# Reshaping a nanobody against a PTS EIIA domain

Our target was a PTS EIIA type-1 domain-containing protein from Selenomonadaceae, and our binder was a 120-residue nanobody. All the structures and binding outcomes here were predicted by computer, and none was measured.

Target sequence: MSKHRYESLPKRQFYIDKTQKVVIINVRFKGVTVRQALPRSLRRAQAYGDVCFLLHRKVVFRMSFLQIFKRGPQAKHPKEVRENVVYAPVEGELIPLGQVDDEAFASGSLGNGCAIRPTDGTVYAPVSGTVKMVFPTGHAVGIVSTAGMELLIHVGLNTVEMNGAGFHALVSAGQTVQVGVPLLTFDRAKIREAGYDSTVIMVVGNDKDFPPFQMRPSRTVAAMAEAFSF

Starting nanobody: QVQLQESGGGLVQPGGSLRLSCAASGSIFAIYGPGWYRQTPGNQRELVATIRMQDSTEYADSLKGRFTISRENAENTVYLQMNSLKPEDTAIYYCKYLVLTTRGTWRDYWGQGTQVTVSS

A model of the two together, with the target as the first chain:
């Protein structure tokens, strides 16, 4: 599947050639009639503030404009970030990893960590670091923290079978994130309706490179509460 | 179903080299934590080398520098290059994959083992 295809914006008056990733359109601003959305012309951008100017750079500006008006999930930065703490990536009930109904996670085969039975559908970065991978289905994200901790955050059990339905990744591989930045959203109702468990699992693959983790007691947590320390 | 095919074991003189390989096939969405373990009689399987989910490597401390794990993602194959082999490296070597199947389950899969014997 082409990730940079935007020529497929059917029925749009401003359809643009996606092979160039940038749309430039000459439009007059301040009440002048909009000329048709034309690819590759700067002339029309000046007639229509940021909205019309975005037509010149359809992929970049239009996406940015829509994101601004949608008001996606806001960051939840902890008031005081402690470097030895891994924060809860989602609101819900914090539980020991051994209570997860999946042998690979529960046994620690993927590393030590914890899980949360979520009450909200936004996953936030539990540490500052670099996004190493985003699963194509959007249900899991890998982060390497600034301290070198290799975290996997996995939403749900067996949810790969949903083929991305109800999941939306908000970050890309290679992206640097601060603790509390939104990583992905997921639709808890969709997961439940499909018959899957929505438990969010967080594991550290290189846990042996760090002091033993001290998990906080099982409890209801807001996102960015302390999950465990080391 | 996921199947693992190991190869490359055998008899080698001290100081020699072997390259083990393990190919995975079947209903695989993704492979994580591919690795090699070894077992001598009367002992538990011990880690030799693994590639973590974020592509970093882990080696047993005593084997660092002599053994190298690598993978070929296009073929779902993991390799163990063993150099400067010693008699104490004699063991049955097992590959292990942690697999996310296309049905969404996480399962450990082990190879049947391949004998490596280092003797003069």
């Amino acid at each position: 599947m082409s990730k940079h295809r935007y020529e497929s914006l059917p029925k749009r008056q401003f359809y643009i050639d996606k092979t160039q990733k940038v749309v430039i359109i000459n439009v007059r601003f301040k009440g002048v009639t909009v000329r048709q959305a034309l690819p590759r012309s700067l002339r029309r951008a000046q007639a229509y503030g940021d909205v019309c100017f975005l037509l010149h750079r359809k992929v970049v500006f239009r996406m940015s404009f829509l994101q601004i008006f949608k008001r996606g999930p806001q960051a939840k930065h902890p008031k005081e970030v402690r470097e030895n703490v891994v924060y809860a990536p989602v609101e819900g009930e914090l539980i020991p990893l051994g209570q997860v109904d999946d042998e690979a996670f529960a046994s620690g085969s993927l590393g030590n960590g914890c899980a949360i039975r979520p009450t909200d559908g936004t996953v936030y970065a539990p540490v500052s670091g670099t996004v190493k991978m985003v699963f194509p289905t959007g249900h899991a994200v890998g982060i390497v923290s600034t301290a070198g901790m290799e975290l996997l955050i996995h939403v749900g059990l067996n949810t790969v079978e949903m083929n991305g339905a109800g999941f939306h990744a908000l970050v890309s591989a290679g992206q640097t994130v601060q603790v509390g930045v939104p990583l992905l959203t997921f639709d808890r109702a969709k997961i439940r309706e499909a018959g899957y468990d929505s438990t969010v699992i967080m594991v550290v693959g290189n846990d042996k490179d760090f002091p033993p983790f001290q998990m906080r007691p099982s409890r209801t947590v807001a996102a960015m509460a302390e999950a465990f320390s080391f | 179903q996921v199947q693992l095919q190991e190869s490359g074991g055998g008899l080698v003189q001290p100081g020699g080299s072997l390259r083990l390989s393990c190919a995975a096939s079947g209903s695989i969405f993704a492979i994580y934590g591919p690795g090699w373990y070894r077992q001598t009689p009367g002992n538990q399987r011990e880690l030799v080398a693994t590639i973590r989910m974020q592509d970093s490597t882990e080696y047993a401390d005593s084997l660092k520098g002599r053994f190298t794990i690598s993978r070929e993602n296009a073929e779902n194959t993991v390799y163990l290059q063993m150099n400067s082999l010693k008699p104490e490296d004699t063991a049955i070597y097992y590959c292990k994959y942690l697999v996310l199947t296309t049905r969404g389950t996480w399962r450990d899969y082990w190879g049947q083992g391949t004998q490596v014997t280092v003797s003069s």

The site combined the target's hydrophobic Phe105, Leu110, Phe135, Leu152 and Val160 with charged residues such as Glu150 and Asp209. All three nanobody binding loops, CDR1 to CDR3, reached it. Numbering runs sequentially along each chain, without an antibody scheme. Each candidate was built on, and compared with, the best design so far, which we will call the reference.

## Leucine 98 to glutamine

We began in CDR3, where the nanobody's Leu98 rested against the target's Leu110. With glutamine there, the candidate ranked worse and gave no reliable pose. A polar amide was probably a poor partner for leucine.

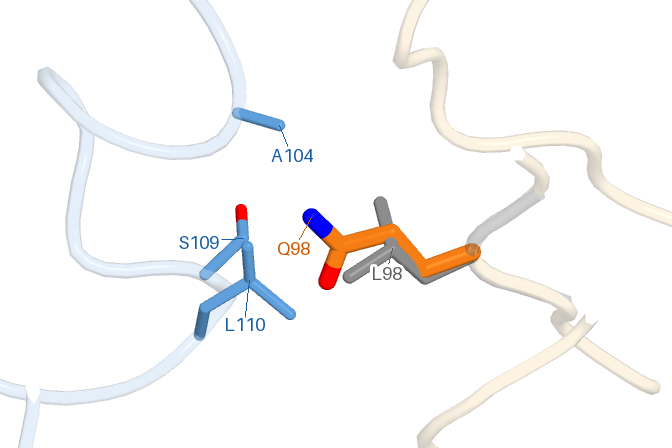
Leucine 98 to glutamine, overlaid on the reference pose near target Ser109 and Leu110, with the old side chain gray, the new one orange and the target blue. These views use one predicted model apiece and draw its polar contacts as dashes; a bond that most other predictions lack is treated as absent in the text.

## Glycine 104 to methionine

Gly104, also in CDR3, only grazed the target's Asn158, Val160 and Glu161. The methionine candidate scored below the reference. Its placement was uncertain, so we can only suspect that a side chain crowded the loop or restricted its bend.

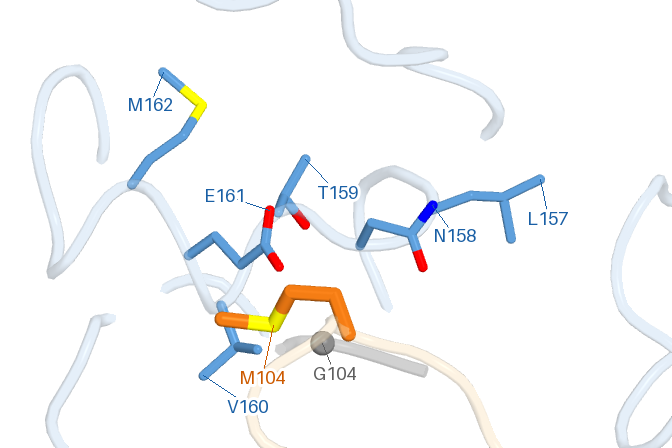
Glycine 104 to methionine, overlaid on the reference pose near target Asn158, Val160 and Glu161.

## Leucine 98 to tyrosine

Next, tyrosine replaced the leucine beside the target's Leu110. This candidate was expected to be a weaker binder, and no dependable pose emerged. Perhaps the ring and its hydroxyl fitted poorly in a space suited to leucine.

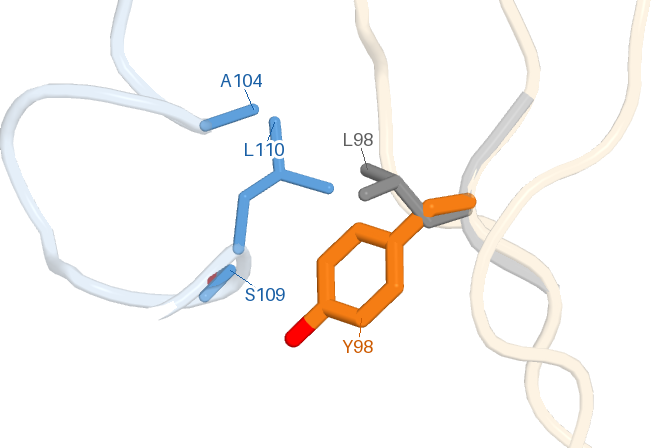
Leucine 98 to tyrosine, overlaid on the reference pose near target Ala104, Ser109 and Leu110.

## Arginine 103 to tyrosine

CDR3's Arg103 lightly brushed the target's Asn158, Val160 and Glu161. Tyrosine ranked worse, again without a trustworthy pose. Removing a positive charge near Glu161 may have cost some attraction.

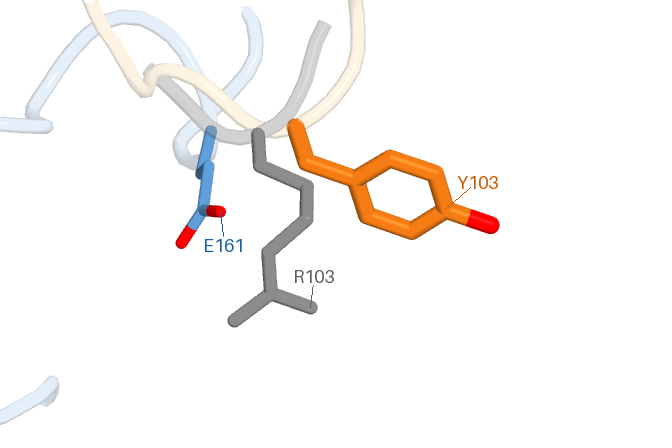
Arginine 103 to tyrosine, overlaid on the reference pose near target Glu161.

## Methionine 53 to leucine and glutamine 54 to methionine

In CDR2, Met53 touched the target's Leu110 and Leu152. Gln54 lay against Lys132, Gly142, Val144 and Glu150, hydrogen bonding to the backbone of Ile143 and Leu151. With both changed, the candidate ranked far better and became the reference.

Leu53 now met Met133 and Leu152, while Met54 occupied much of glutamine's niche, packing against Ile143 and Leu151. Elsewhere, the nanobody's Tyr32 traded the target's Phe135 for Leu110, and its Trp106 lost contact with His154. Hydrophobic fit may have outweighed the lost hydrogen bonds, but neither change can be credited alone.

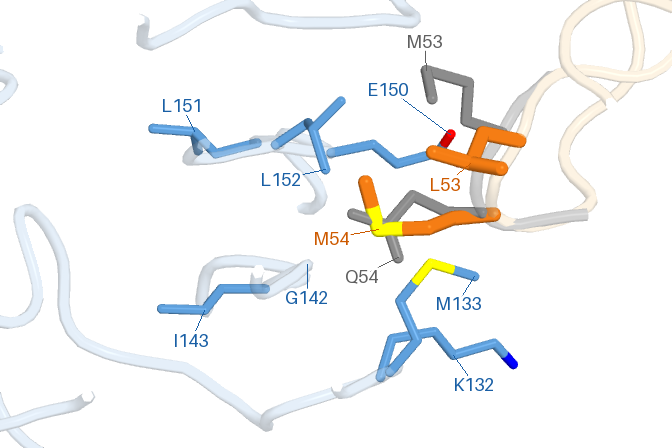
Methionine 53 to leucine and glutamine 54 to methionine, with target Lys132, Met133, Ile143, Leu151 and Leu152.

## Phenylalanine 29 to tyrosine

In this reference, CDR1's Phe29 nestled among the target's Phe135, Pro136, Thr137 and Val160. Tyrosine scored about the same, so the reference stayed. The new ring kept only Val160, and the contacts did not explain why that cost so little.

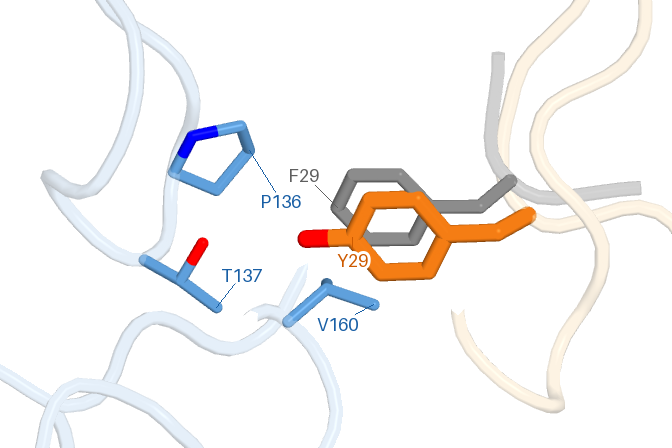
Phenylalanine 29 to tyrosine near target Pro136, Thr137 and Val160, with the old binder overlaid on the new pose.

## Glutamate 58 to aspartate

Glu58 in CDR2 formed a salt bridge with the target's Lys208. Aspartate ranked about level and was not adopted. The bridge survived, presumably because the flexible lysine could accommodate a shorter acid.

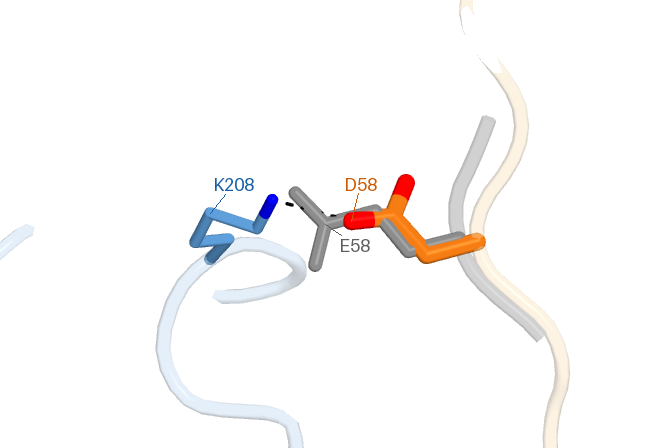
Glutamate 58 to aspartate, with target Lys208.

## Glycine 33 to arginine

CDR1's Gly33 had no consistent contact with the target. With arginine, the candidate was expected to be a stronger binder, and it took over as the reference.

Arg33 hydrogen bonded to the backbone of the target's Ser109 and Gly205, while the nanobody's Arg52 gave up its own bond to Gly205. The nanobody also gained contacts from Phe29 to His139 and Tyr32 to Leu152, and a backbone hydrogen bond from Gly104 to Asn158. Arginine's long reach toward backbone oxygens probably helped settle the loops.

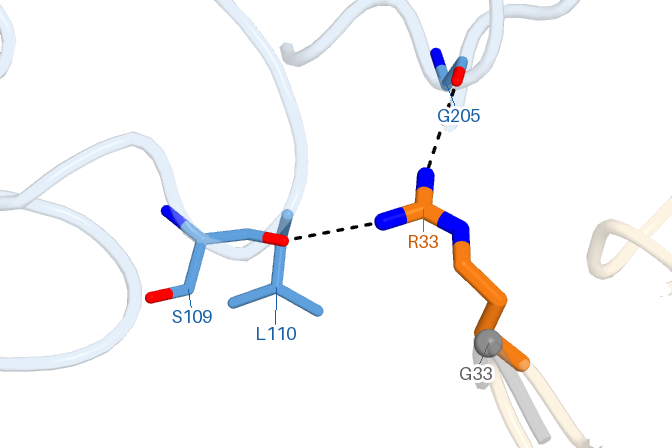
Glycine 33 to arginine, with target Ser109, Leu110 and Gly205.

## Methionine 54 to phenylalanine

Met54 sat in the pocket lined by the target's Lys132, Gly142, Ile143, Val144, Glu150 and Leu151. Phenylalanine scored below the reference. The ring gained Met133 but lost Leu151, and the pose shifted, breaking the Tyr32 contact with Leu152 and the Gly104 bond to Asn158. A rigid ring apparently fitted less easily than a flexible chain.

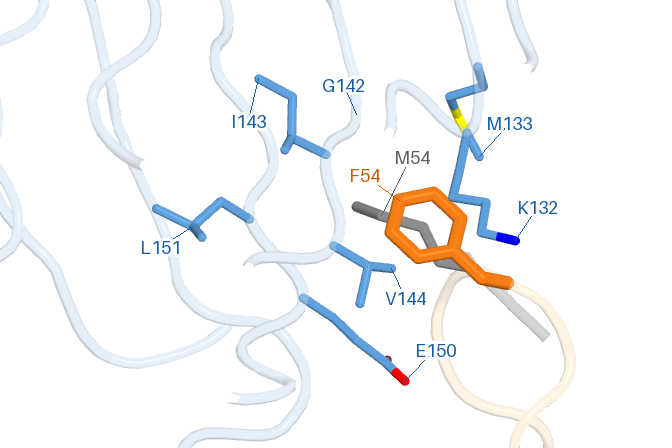
Methionine 54 to phenylalanine, with target Lys132, Met133, Ile143, Val144 and Leu151.

## Leucine 53 to valine and leucine 98 to phenylalanine

The nanobody's Leu53 touched the target's Met133 and Leu152, and its Leu98 touched Leu110. Changed together, they ranked worse. The shorter Val53 no longer reached Leu152, while Phe98 contacted Ser109 as well as Leu110. CDR1 also lost some packing around Phe135 and Pro136. Either change could have been responsible.

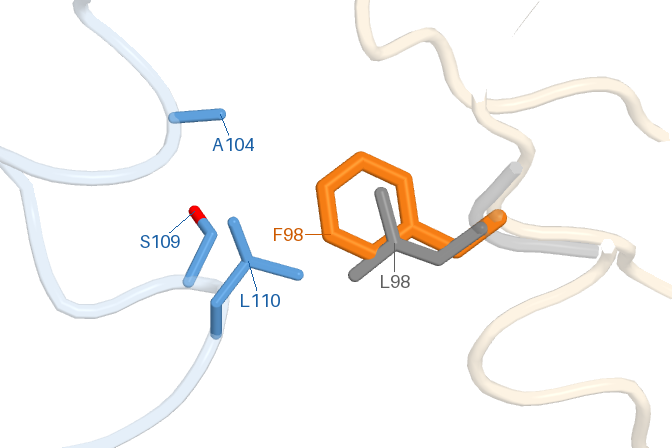
Leucine 98 to phenylalanine, with target Ala104, Ser109 and Leu110.

## Arginine 52 to valine

CDR2's Arg52 leaned on the target's Asn206 and formed a salt bridge with Asp209. The valine candidate was expected to be a weaker binder. Val52 touched Gly205 and Asn206 but could not make the bridge. Neighboring backbone gained hydrogen bonds to Glu150, while Met54 lost Leu151 and Gly104 lost Asn158. These wider adjustments may have contributed.

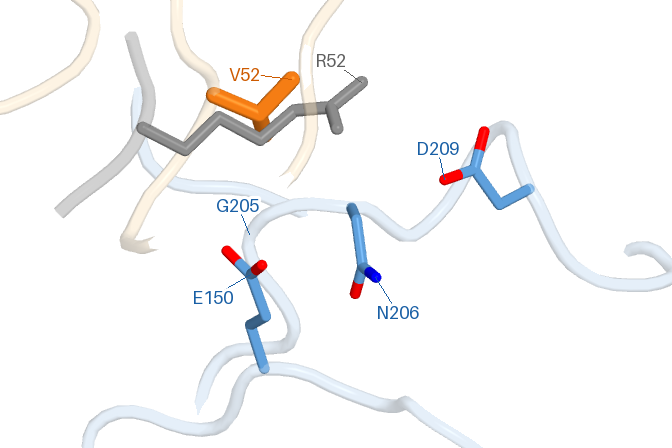
Arginine 52 to valine, with target Glu150, Gly205, Asn206 and Asp209.

## Glycine 104 to valine

By now, the backbone of Gly104 hydrogen bonded to the target's Asn158. Valine ranked far worse. That bond vanished, leaving only glancing contact with Asn158 and Glu161, and Tyr32 lost Leu152, although the nanobody's Thr105 gained a bond to Asp102. Together with the methionine result, this suggested that the loop needed glycine's small size or backbone freedom.

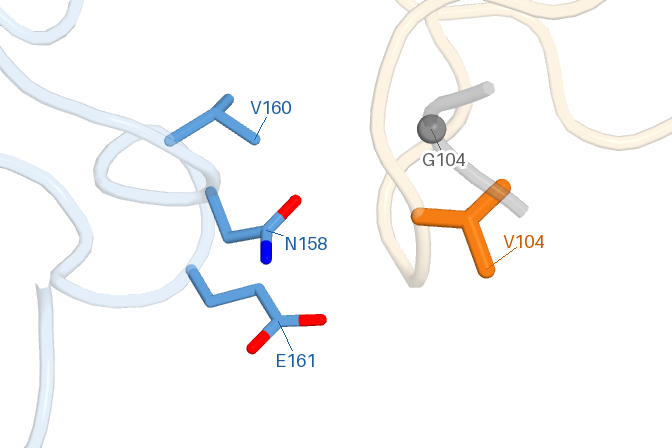
Glycine 104 to valine, with target Asn158, Val160 and Glu161.

## Arginine 52 to proline

We return to the arginine that met the target's Asn206 and Asp209. Proline scored about even with the reference, which was kept. Pro52 touched only Gly205, Leu53 gained packing on Glu150 and Gly205, and Met54 lost Val144 and Leu151. Since proline also lacked the salt bridge, that loss alone could not explain valine's result. Loop shape may have mattered, though the contacts left the question open.

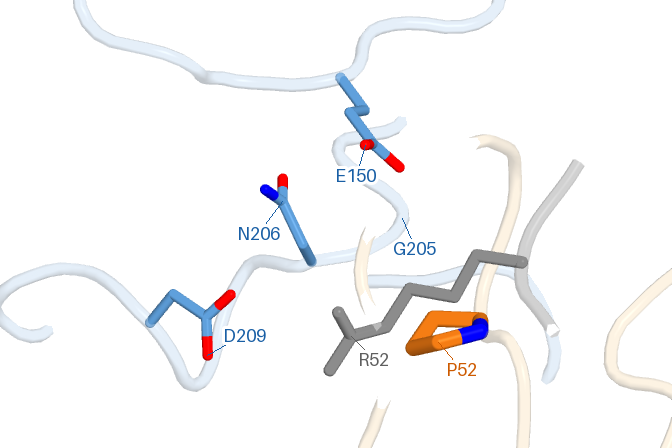
Arginine 52 to proline, with target Glu150, Gly205, Asn206 and Asp209.

## Methionine 54 to lysine and tryptophan 106 to tyrosine

Met54 filled its pocket beside the target's Lys132, while CDR3's Trp106 covered Ala104, Phe105, Leu110, Leu152 and His154. This pair of changes scored far below the reference and yielded no credible pose. Burying a charge near Lys132 or shrinking the aromatic ring could each have hurt, and their effects could not be separated.

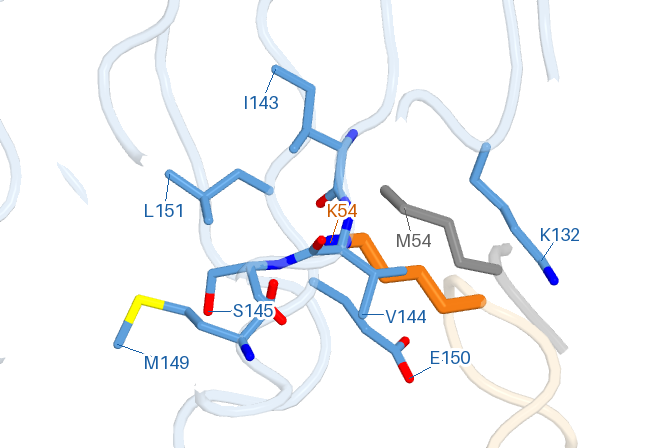
Methionine 54 to lysine, overlaid on the reference pose near target Lys132, Ile143, Val144, Glu150 and Leu151.

## Proline 34 to methionine

Pro34 in CDR1 made no lasting contact with the target. With methionine, the candidate was expected to be a far stronger binder, and it became the reference.

Met34 made no lasting contact either. The hydrogen bond to the target's Gly205 passed from Arg33 back to Arg52, and the nanobody's Ser56 gained a backbone bond to Glu150. Those shifts hardly explained so large a gain. Methionine may have relaxed the backbone or improved packing inside the nanobody.

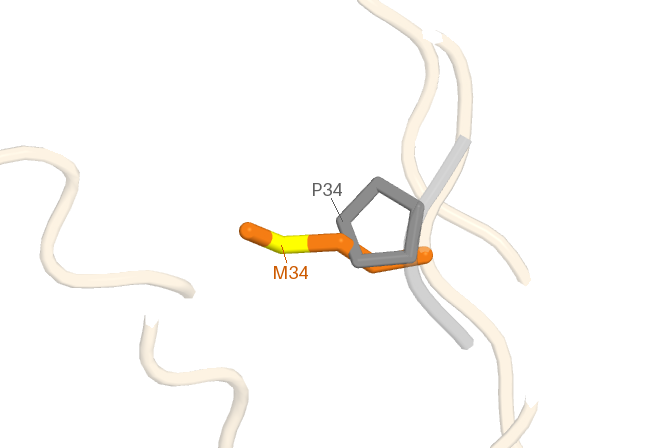
Proline 34 to methionine, with no target residue close enough to be drawn.

## What this target wants from a binder

The best design overall carried Arg33, Met34, Leu53 and Met54. It ranked far better than the start, with a confidently predicted interface.

Final nanobody: QVQLQESGGGLVQPGGSLRLSCAASGSIFAIYRMGWYRQTPGNQRELVATIRLMDSTEYADSLKGRFTISRENAENTVYLQMNSLKPEDTAIYYCKYLVLTTRGTWRDYWGQGTQVTVSS

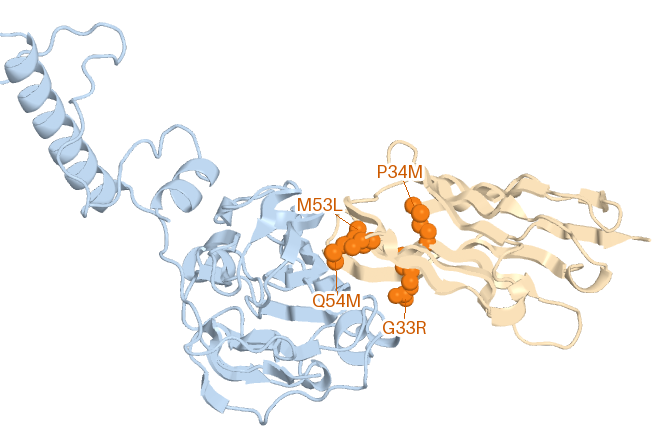
The final complex, with the target pale blue, the nanobody pale orange and the changed side chains as orange spheres.

The predictions favored hydrophobic packing from all three loops. Aromatic Phe29 lay by the target's Phe135 and Val160, while Tyr32, Leu98 and Trp106 gathered around Leu110. Leu53 met Met133, and flexible, uncharged Met54 filled the pocket by Ile143 and Leu151.

Around that core, they favored arginine at 33 reaching the target's Ser109 backbone, glycine at 104 beside Asn158, and methionine over proline at 34. The nanobody's Arg52, Asp55, Glu58 and Arg103 paired with the target's Asp209, Lys132, Lys208 and Glu161, respectively, although position 52 tolerated proline and position 58 aspartate.

The predictions argued against adding a side chain at 104, and against glutamine or tyrosine at 98, phenylalanine at 54, valine at 52 and tyrosine at 103. Valine 53 with phenylalanine 98, and lysine 54 with tyrosine 106, were also disfavored, but were tested only as pairs.